The target is a RecA/RadA family phage recombinase from Methanococcus maripaludis.

Target sequence: MSVPPISGTLPTAQAPNTLVQLSSGNIVPATAGTTPVIQGILSPSGTKDEDGNIAAGTMANMEWFGVQIVKIKDGETIVAGDLINADPTTFEAIKDNVNGVFEVVRVRGSYADVWFK

Starting minibinder sequence: MERPLTFNEAMQEANDLLAEAELGRPVSRRRLERVARAIARLGNPSVQEAFEQAVEDVEVEDD

Backbone model:
Amino acid sequence: MSVPPISGTLPTAQAPNTLVQLSSGNIVPATAGTTPVIQGILSPSGTKDEDGNIAAGTMANMEWFGVQIVKIKDGETIVAGDLINADPTTFEAIKDNVNGVFEVVRVRGSYADVWFK
Amino acid sequence: MERPLTFNEAMQEANDLLAEAELGRPVSRRRLERVARAIARLGNPSVQEAFEQAVEDVEVEDD
């Protein structure tokens, strides 16, 4: 079974493997906080700008199903079984066992494998 | 009567359905049709196309 990514315009440049949601047909940063809205990750397969971000104003892809690779915010201590939220500035994974929404399956260096279930 | 699913609810239902299908479990036709309709109601062609493509190979059981 193969689950394709969801395509959408990316109005604002954003780093690959960071958390996103859909809004009015666009891929936009995830909502952080006590009521997060996280629907997937920004696929690294998009057009990159000079800073290595997925370029603003381009068609991008959101990976939304199954285990996906999410960049961990520097300084976070995350282990398998933790729940994640989005950092409100970088939209990288932060540990949040109180308000978090998806389970970490494993950690690989600066990245978490997160189950989008 | 079932209330319409919100966007987040529809995406969660789609994910749960596909996760069960990935385990090799047949999916009820009623559930598949309900989730497909909820996805279509979101009005996002890319979401609808992604879901429809994902379920092409899913084993369906009639209920």

All structures and effects on binding are predictions from modeled interfaces, not measurements.

When Asn15Ile, Ala19Leu and Ala54Ser are modeled together in the starting binder, the complex is greatly stabilized. In helix 1, Ile15 gives up the asparagine's hydrogen bonds to the backbone of target Trp64 and Phe116 and lies against target Trp64, Phe65 and Lys117. One turn along, Ala19 only grazes target Phe65, whereas Leu19 reaches Phe65, Trp115 and Lys117. Ser54, in helix 3, keeps the contact with target Val3. Better burial of the aromatic surface probably explains the gain, although no change is tested alone. This mutant becomes the parent sequence.

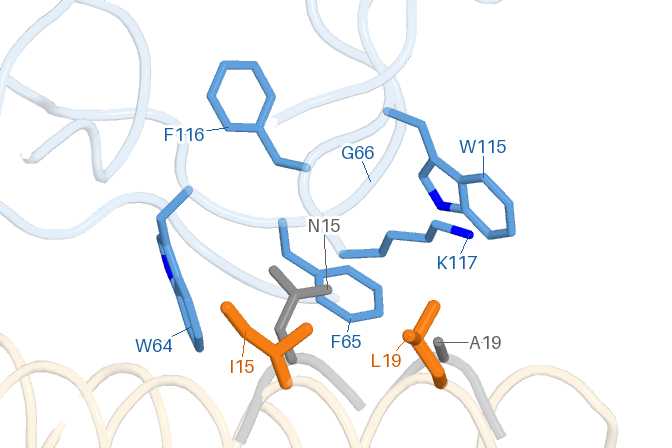
Asn15Ile and Ala19Leu near target Trp64, Phe65, Trp115 and Lys117, with old side chains gray, new ones orange and target residues blue. Each close-up shows one of several predicted models, with close polar atoms joined by dashes; the discussion ignores those that don't recur across predictions.

The Ala21Ile and Glu22Leu substitutions sharply reduce predicted affinity. In helix 1 of the parent, Glu22 rests against target Met1 and Ala21 just brushes it. The mutant cannot be placed reliably on the target, so its contacts offer no explanation. The parent sequence is kept.

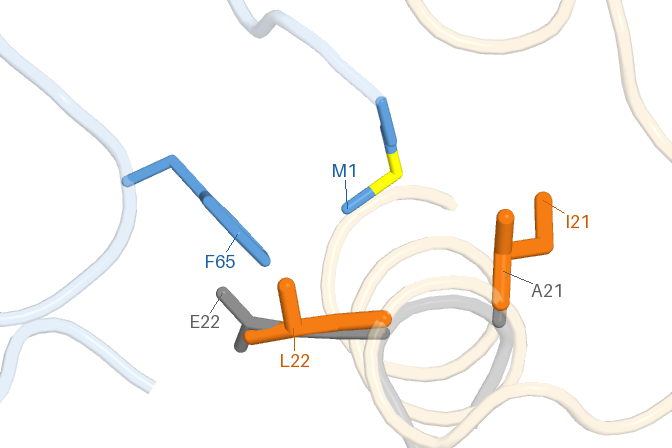
Ala21Ile and Glu22Leu beside target Met1 and Phe65.

The model says that Ile15Thr, Leu18Asp and Leu19Ala greatly weaken the interface. The original helix 1 residues all meet target Phe65, and Leu18 also contacts target Met1, Val3 and Trp64. No dependable complex emerges, plausibly because the changes shrink this nonpolar patch and put a charge in its middle. They are discarded.

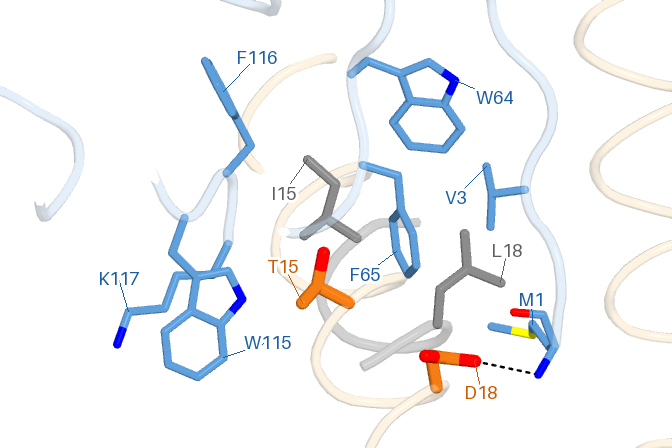
Ile15Thr and Leu18Asp with target Met1, Val3, Trp64 and Phe65.

With Phe7Lys and Ala50Pro, the modeled complex is severely destabilized. Binder Phe7, in helix 1, normally lies against target Leu22 and Gln39, while Ala50, in helix 3, skims target Pro4, Pro5, Ile6 and Trp64. The new arrangement is uncertain, but lysine is costly to bury and proline disrupts helical hydrogen bonding, so either could be responsible. Neither is retained.

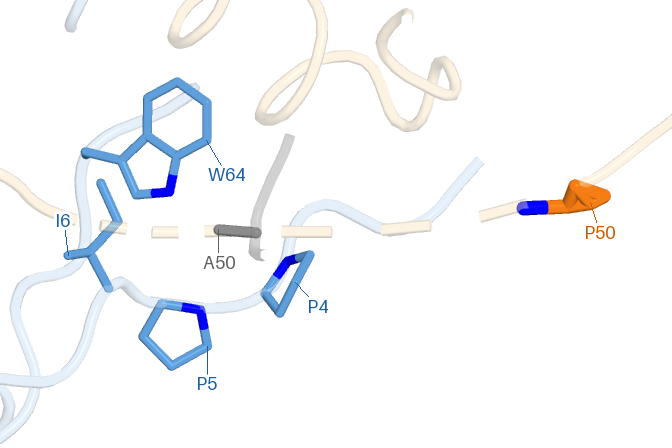
Ala50Pro, superimposed on the parent complex, near target Pro4, Pro5, Ile6 and Trp64.

The combination of Gln12Arg, Glu22Val and Asn44Ser lowers predicted affinity. In helix 1, Arg12 trades a faint contact with target Lys117 for one with Phe102, and Val22 touches target Phe65 as well as Met1. Loop residue 44 stays at the edge, near target Gly25. Binder Leu19, however, loses target Phe65 and Lys117, which may outweigh the added contacts. The parent sequence stands.

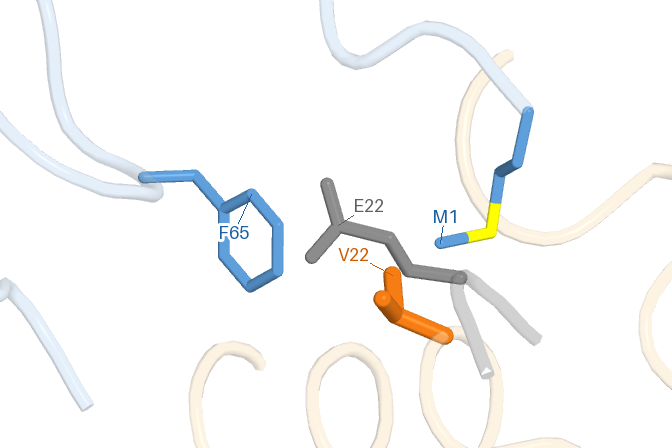
Glu22Val next to target Met1 and Phe65.

According to the model, Phe7Ile and Ile15Glu weaken the interface substantially. These helix 1 changes remove the ring that meets target Leu22 and Gln39 and introduce a carboxylate where the parent covers target Trp64 and Phe65. With no reliable structure, one can only infer that stripping water from glutamate may cost more than nearby target Lys117 repays. The mutant is set aside.

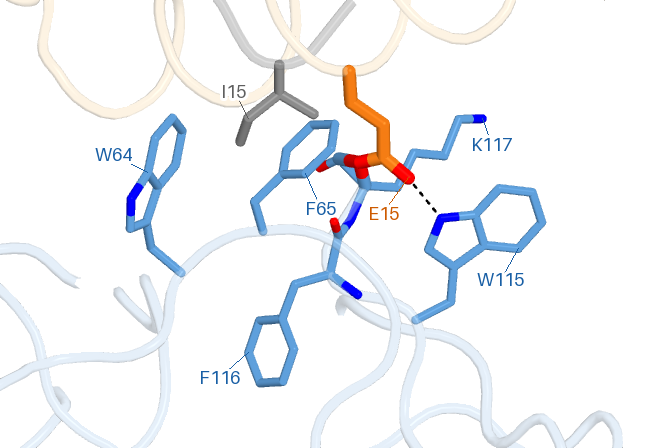
Ile15Glu among target Trp64, Phe65, Phe116 and Lys117.

When Asn8Asp, Gln12Glu and Ser54Ile are modeled, the complex is strongly destabilized, and its geometry is left in doubt. In the parent, Asn8 hydrogen-bonds to target Gln39, Gln12 lightly touches target Lys117, and Ser54 meets target Val3. Turning the helix 1 amides into acids removes hydrogen-bond donors, while isoleucine may crowd the helix 3 contact. None of the changes is kept.

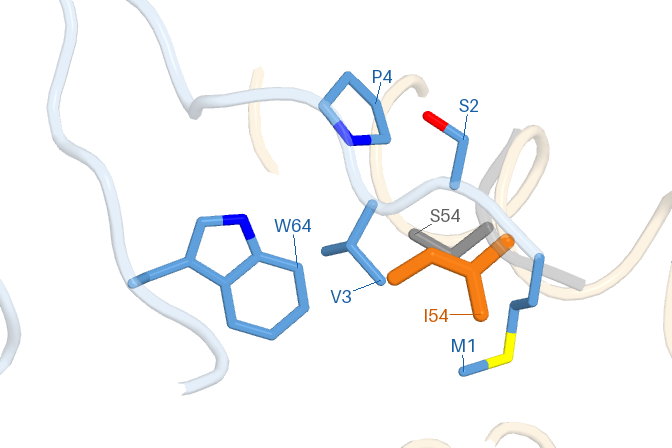
Ser54Ile, overlaid on the parent complex, near target Met1, Val3, Pro4 and Trp64.

The Glu22Arg and Asn44Arg substitutions are expected to reduce affinity greatly. One reverses the charge of the helix 1 residue beside target Met1, and the other puts a long cation in the loop that skirts target Leu22 and Gly25. These uncharged neighbors may suit arginine poorly, though there is no trustworthy complex to confirm it. The parent sequence is unchanged.

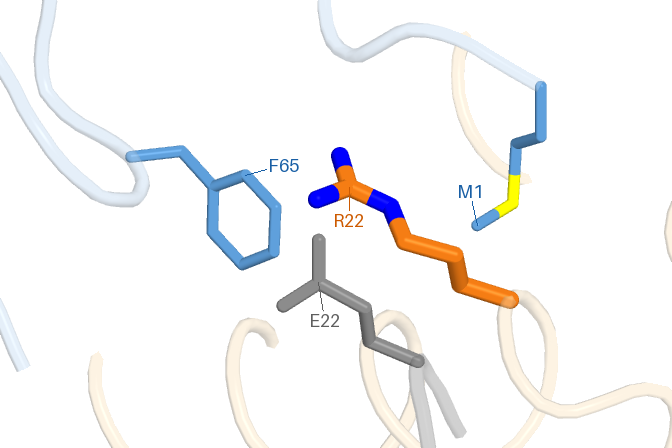
Glu22Arg alongside target Met1 and Phe65.

The model indicates that Leu18Ala and Glu22Asp leave the interface much weaker. Both shorten helix 1 side chains that contact target Met1. The binder's position becomes uncertain, but a methyl group is unlikely to fill the space that Leu18 occupies among target Met1, Val3, Trp64 and Phe65. Both changes are dropped.

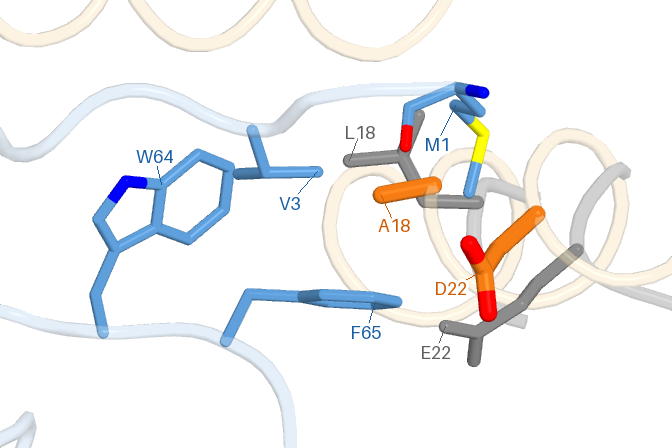
Leu18Ala and Glu22Asp, superimposed on the parent complex, with target Met1, Val3, Trp64 and Phe65.

Modeling Gln12Leu, Ile15Gly and Val47Arg gives a far less stable complex, with no well-defined arrangement. Glycine removes the side chain covering target Trp64 and Phe65 and may loosen helix 1. In helix 3, arginine brings a charge to a nonpolar contact with target Ile6. Either could mask any effect of Leu12 near target Lys117, and the parent sequence is retained.

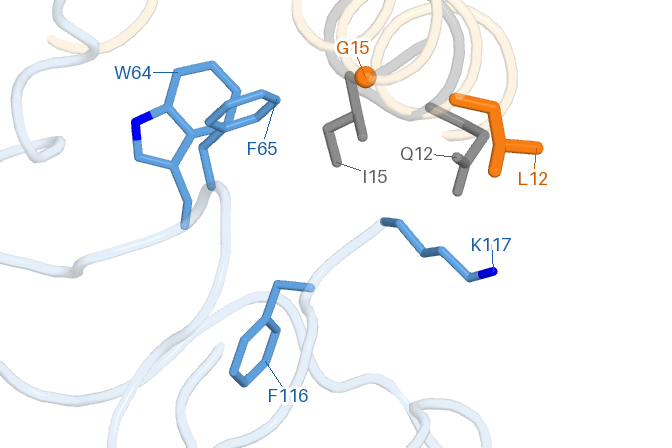
Ile15Gly and Gln12Leu, overlaid on the parent complex, near target Trp64, Phe65 and Lys117.

Together, Leu18Met, Leu19Gln and Glu22Pro cause a large fall in predicted affinity. The parent's leucines share target Phe65, with Leu18 also against target Trp64 and Leu19 against target Trp115. The new contacts cannot be assigned, but methionine is more flexible, glutamine is polar, and proline may distort helix 1. The mutant is not carried forward.

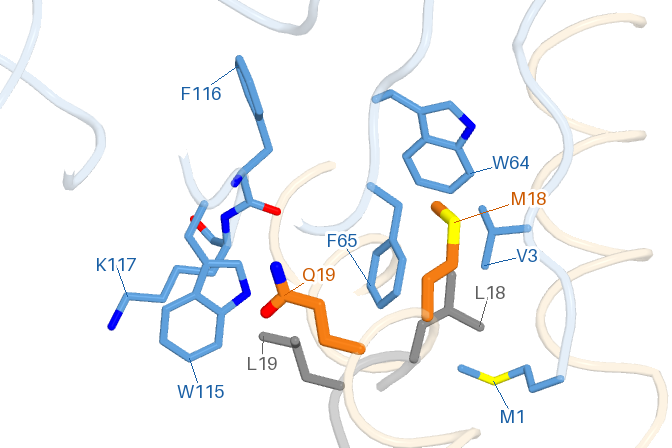
Leu18Met and Leu19Gln, superimposed on the parent complex, beside target Trp64, Phe65 and Trp115.

The model says that Met11Phe and Asn44Ser strengthen the interface. In helix 1, Met11 contacts only target Trp64, whereas Phe11 also reaches Ile6, Leu22, Gln39 and Met62 on the target's strands. Loop residue Ser44 merely grazes target Gly25, and binder Glu22 regains target Phe65. A rigid ring filling a largely nonpolar pocket is the likelier source of the gain, although Met11Phe is not tested alone. This mutant becomes the parent sequence.

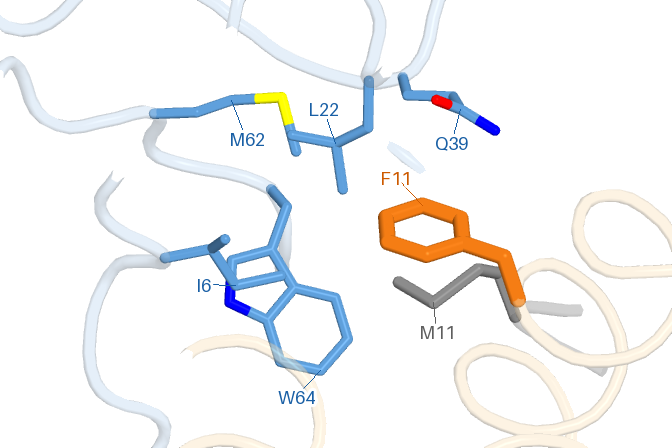
Met11Phe among target Ile6, Leu22, Gln39, Met62 and Trp64.

When Phe11Asn and Ala50Phe are modeled, the complex is greatly destabilized and has no convincing orientation. Small, polar asparagine probably leaves the pocket between target Ile6, Met62 and Trp64 underfilled. In helix 3, a ring may be too large where Ala50 approaches target Pro4 and Pro5. The parent sequence stays.

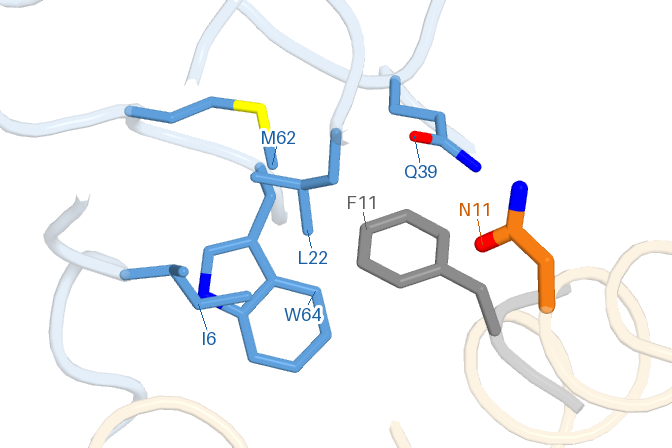
Phe11Asn, overlaid on the parent complex, with target Ile6, Leu22, Met62 and Trp64.

The Phe11His, Leu19Val and Ser54Met substitutions steeply reduce computed affinity. Histidine offers the pocket by target Met62 a smaller, more polar ring, and valine has less reach toward target Trp115. Methionine adds bulk where Ser54 skims the target's first residues. Any of these could contribute, since the mutant cannot be positioned with confidence, and none is adopted.

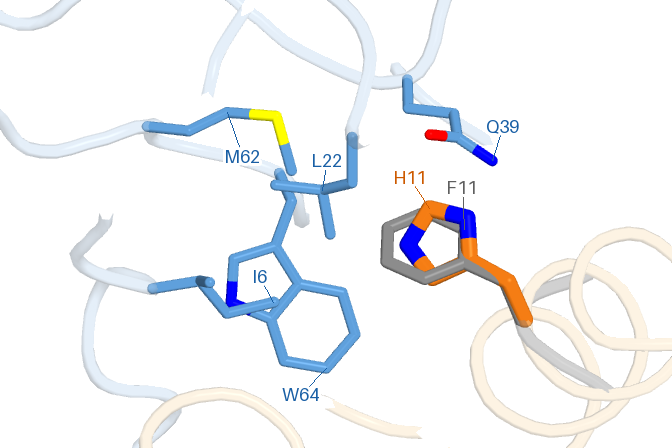
Phe11His, superimposed on the parent complex, with target Ile6, Gln39, Met62 and Trp64.

In the model, Phe11Met and Val58Leu weaken the interface severely. Met11 keeps target Trp64 but loses Ile6, Leu22, Gln39 and Met62, and binder Leu19 parts from target Phe65 and Lys117. Loop residue Leu58 makes firmer contact with target Met1 than valine does, but this and other gains apparently cannot make up for the vacated pocket. The parent sequence is kept.

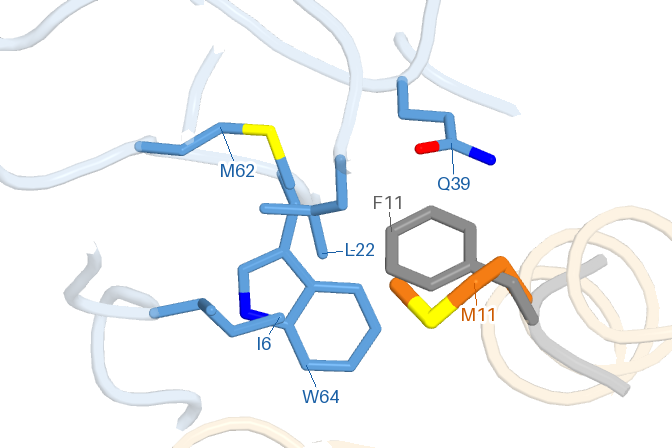
Phe11Met beside target Ile6, Leu22, Gln39, Met62 and Trp64.

When Phe11Met is modeled with Ala54Ser reversed, as Ser54Ala, the complex is strongly destabilized. Ala54 settles against target Val3, but Met11 retains only target Gln39 and Trp64. Binder Ile15 and Leu19 both lose target Phe65, and Leu19 also loses target Lys117. The similar losses in both methionine mutants suggest that Phe11 helps seat the rest of helix 1. Neither change is kept.

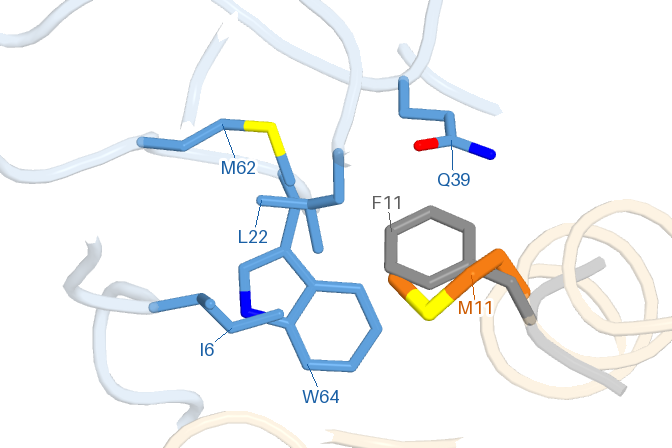
Phe11Met with target Gln39, Trp64, Ile6, Leu22 and Met62.

The Val47Gln and Ser54Leu substitutions give much lower predicted affinity. In helix 3 of the parent, Val47 rests on target Ile6 and Ser54 lightly touches target Met1 through Pro4. No reliable complex is obtained, perhaps because glutamine makes a nonpolar contact polar or because leucine needs more room than serine. The mutant is discarded.

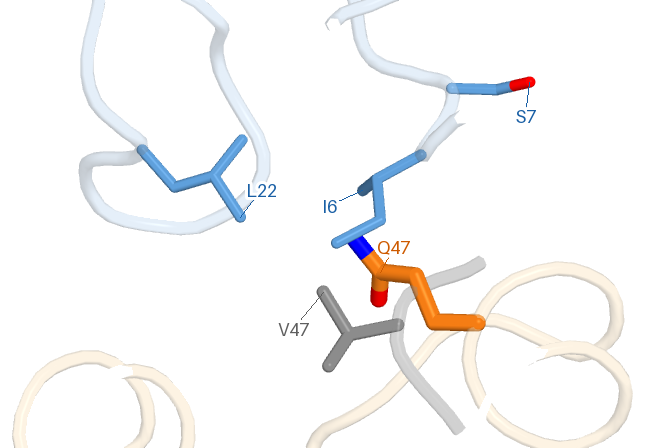
Val47Gln near target Ile6, Ser7 and Leu22.

The model finds that Phe11Tyr and Val47Ala greatly weaken the interface. Tyr11 hydrogen-bonds to the backbone of target Gln39 and Trp64 and still lies against both, but loses target Ile6, Leu22 and Met62. Ala47 keeps its contact with target Ile6, while neighboring binder Ser46 loses a hydrogen bond to target Ser7. Satisfying the tyrosine hydroxyl may draw the ring away from the nonpolar pocket wall, though the smaller residue 47 could also contribute. The parent sequence stands.

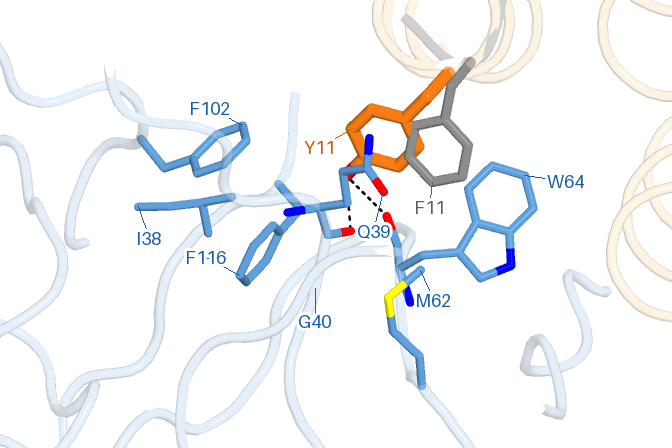
Phe11Tyr among target Gln39, Gly40, Met62 and Trp64.

With Gln53His and Ser54Met, the modeled complex is far less stable. In helix 3, His53 preserves the contact with target Pro4, while Met54 grazes only target Met1 of the residues that serine approaches. Binder Leu19 loses target Trp115, but Glu22 gains a hydrogen bond to the backbone of target Met1 and Ala50 meets target Ile6. These mixed shifts do not explain so large a loss. The changes are not retained.

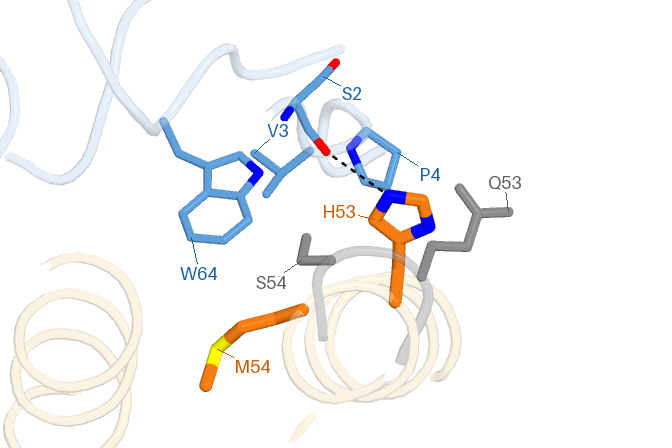
Gln53His and Ser54Met beside target Ser2, Val3, Pro4 and Trp64.

The best design overall carries Met11Phe, Asn15Ile, Ala19Leu, Asn44Ser and Ala54Ser. Its interface is modeled with confidence, and it is predicted to bind far better than the starting binder.

Final sequence: MERPLTFNEAFQEAIDLLLEAELGRPVSRRRLERVARAIARLGSPSVQEAFEQSVEDVEVEDD

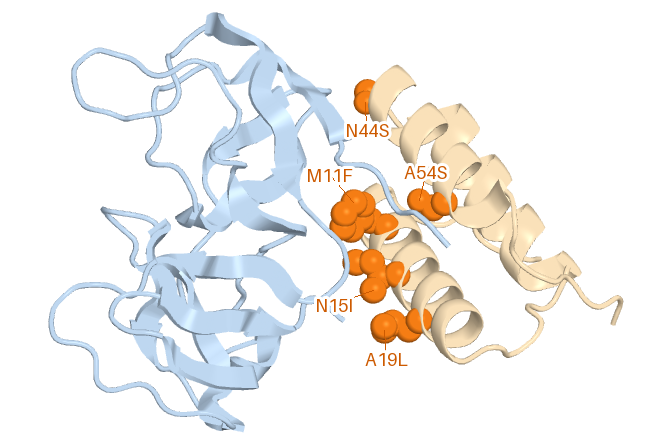
The final complex, with the target pale blue, the binder pale orange and the side chains that differ from the start as orange spheres.

For this target, the predictions favor a continuous nonpolar face on binder helix 1. Phenylalanine is preferred at position 11, in the pocket formed by target Ile6, Leu22, Gln39, Met62 and Trp64, and mutants carrying methionine, asparagine, histidine or tyrosine there all fare worse. Large aliphatic side chains, as in binder Ile15, Leu18 and Leu19, suit the surface of target Trp64, Phe65 and Trp115. Polar residues border this face: Asn8 hydrogen-bonds to target Gln39, Gln12 hydrogen-bonds to the backbone of target Lys117, and Glu22 lies against target Met1 and Phe65. Binder Phe7 extends the nonpolar contact to target Leu22.

On helix 3, the favored design has Ser46 hydrogen-bonded to target Ser7, Val47 against target Ile6, Gln53 against target Pro4, and small residues at positions 50 and 54. The predictions disfavor charged or shortened side chains in the nonpolar face, proline within the helices, and added bulk at those two small positions. Because every mutant combines changes, each preference at a single position remains an inference.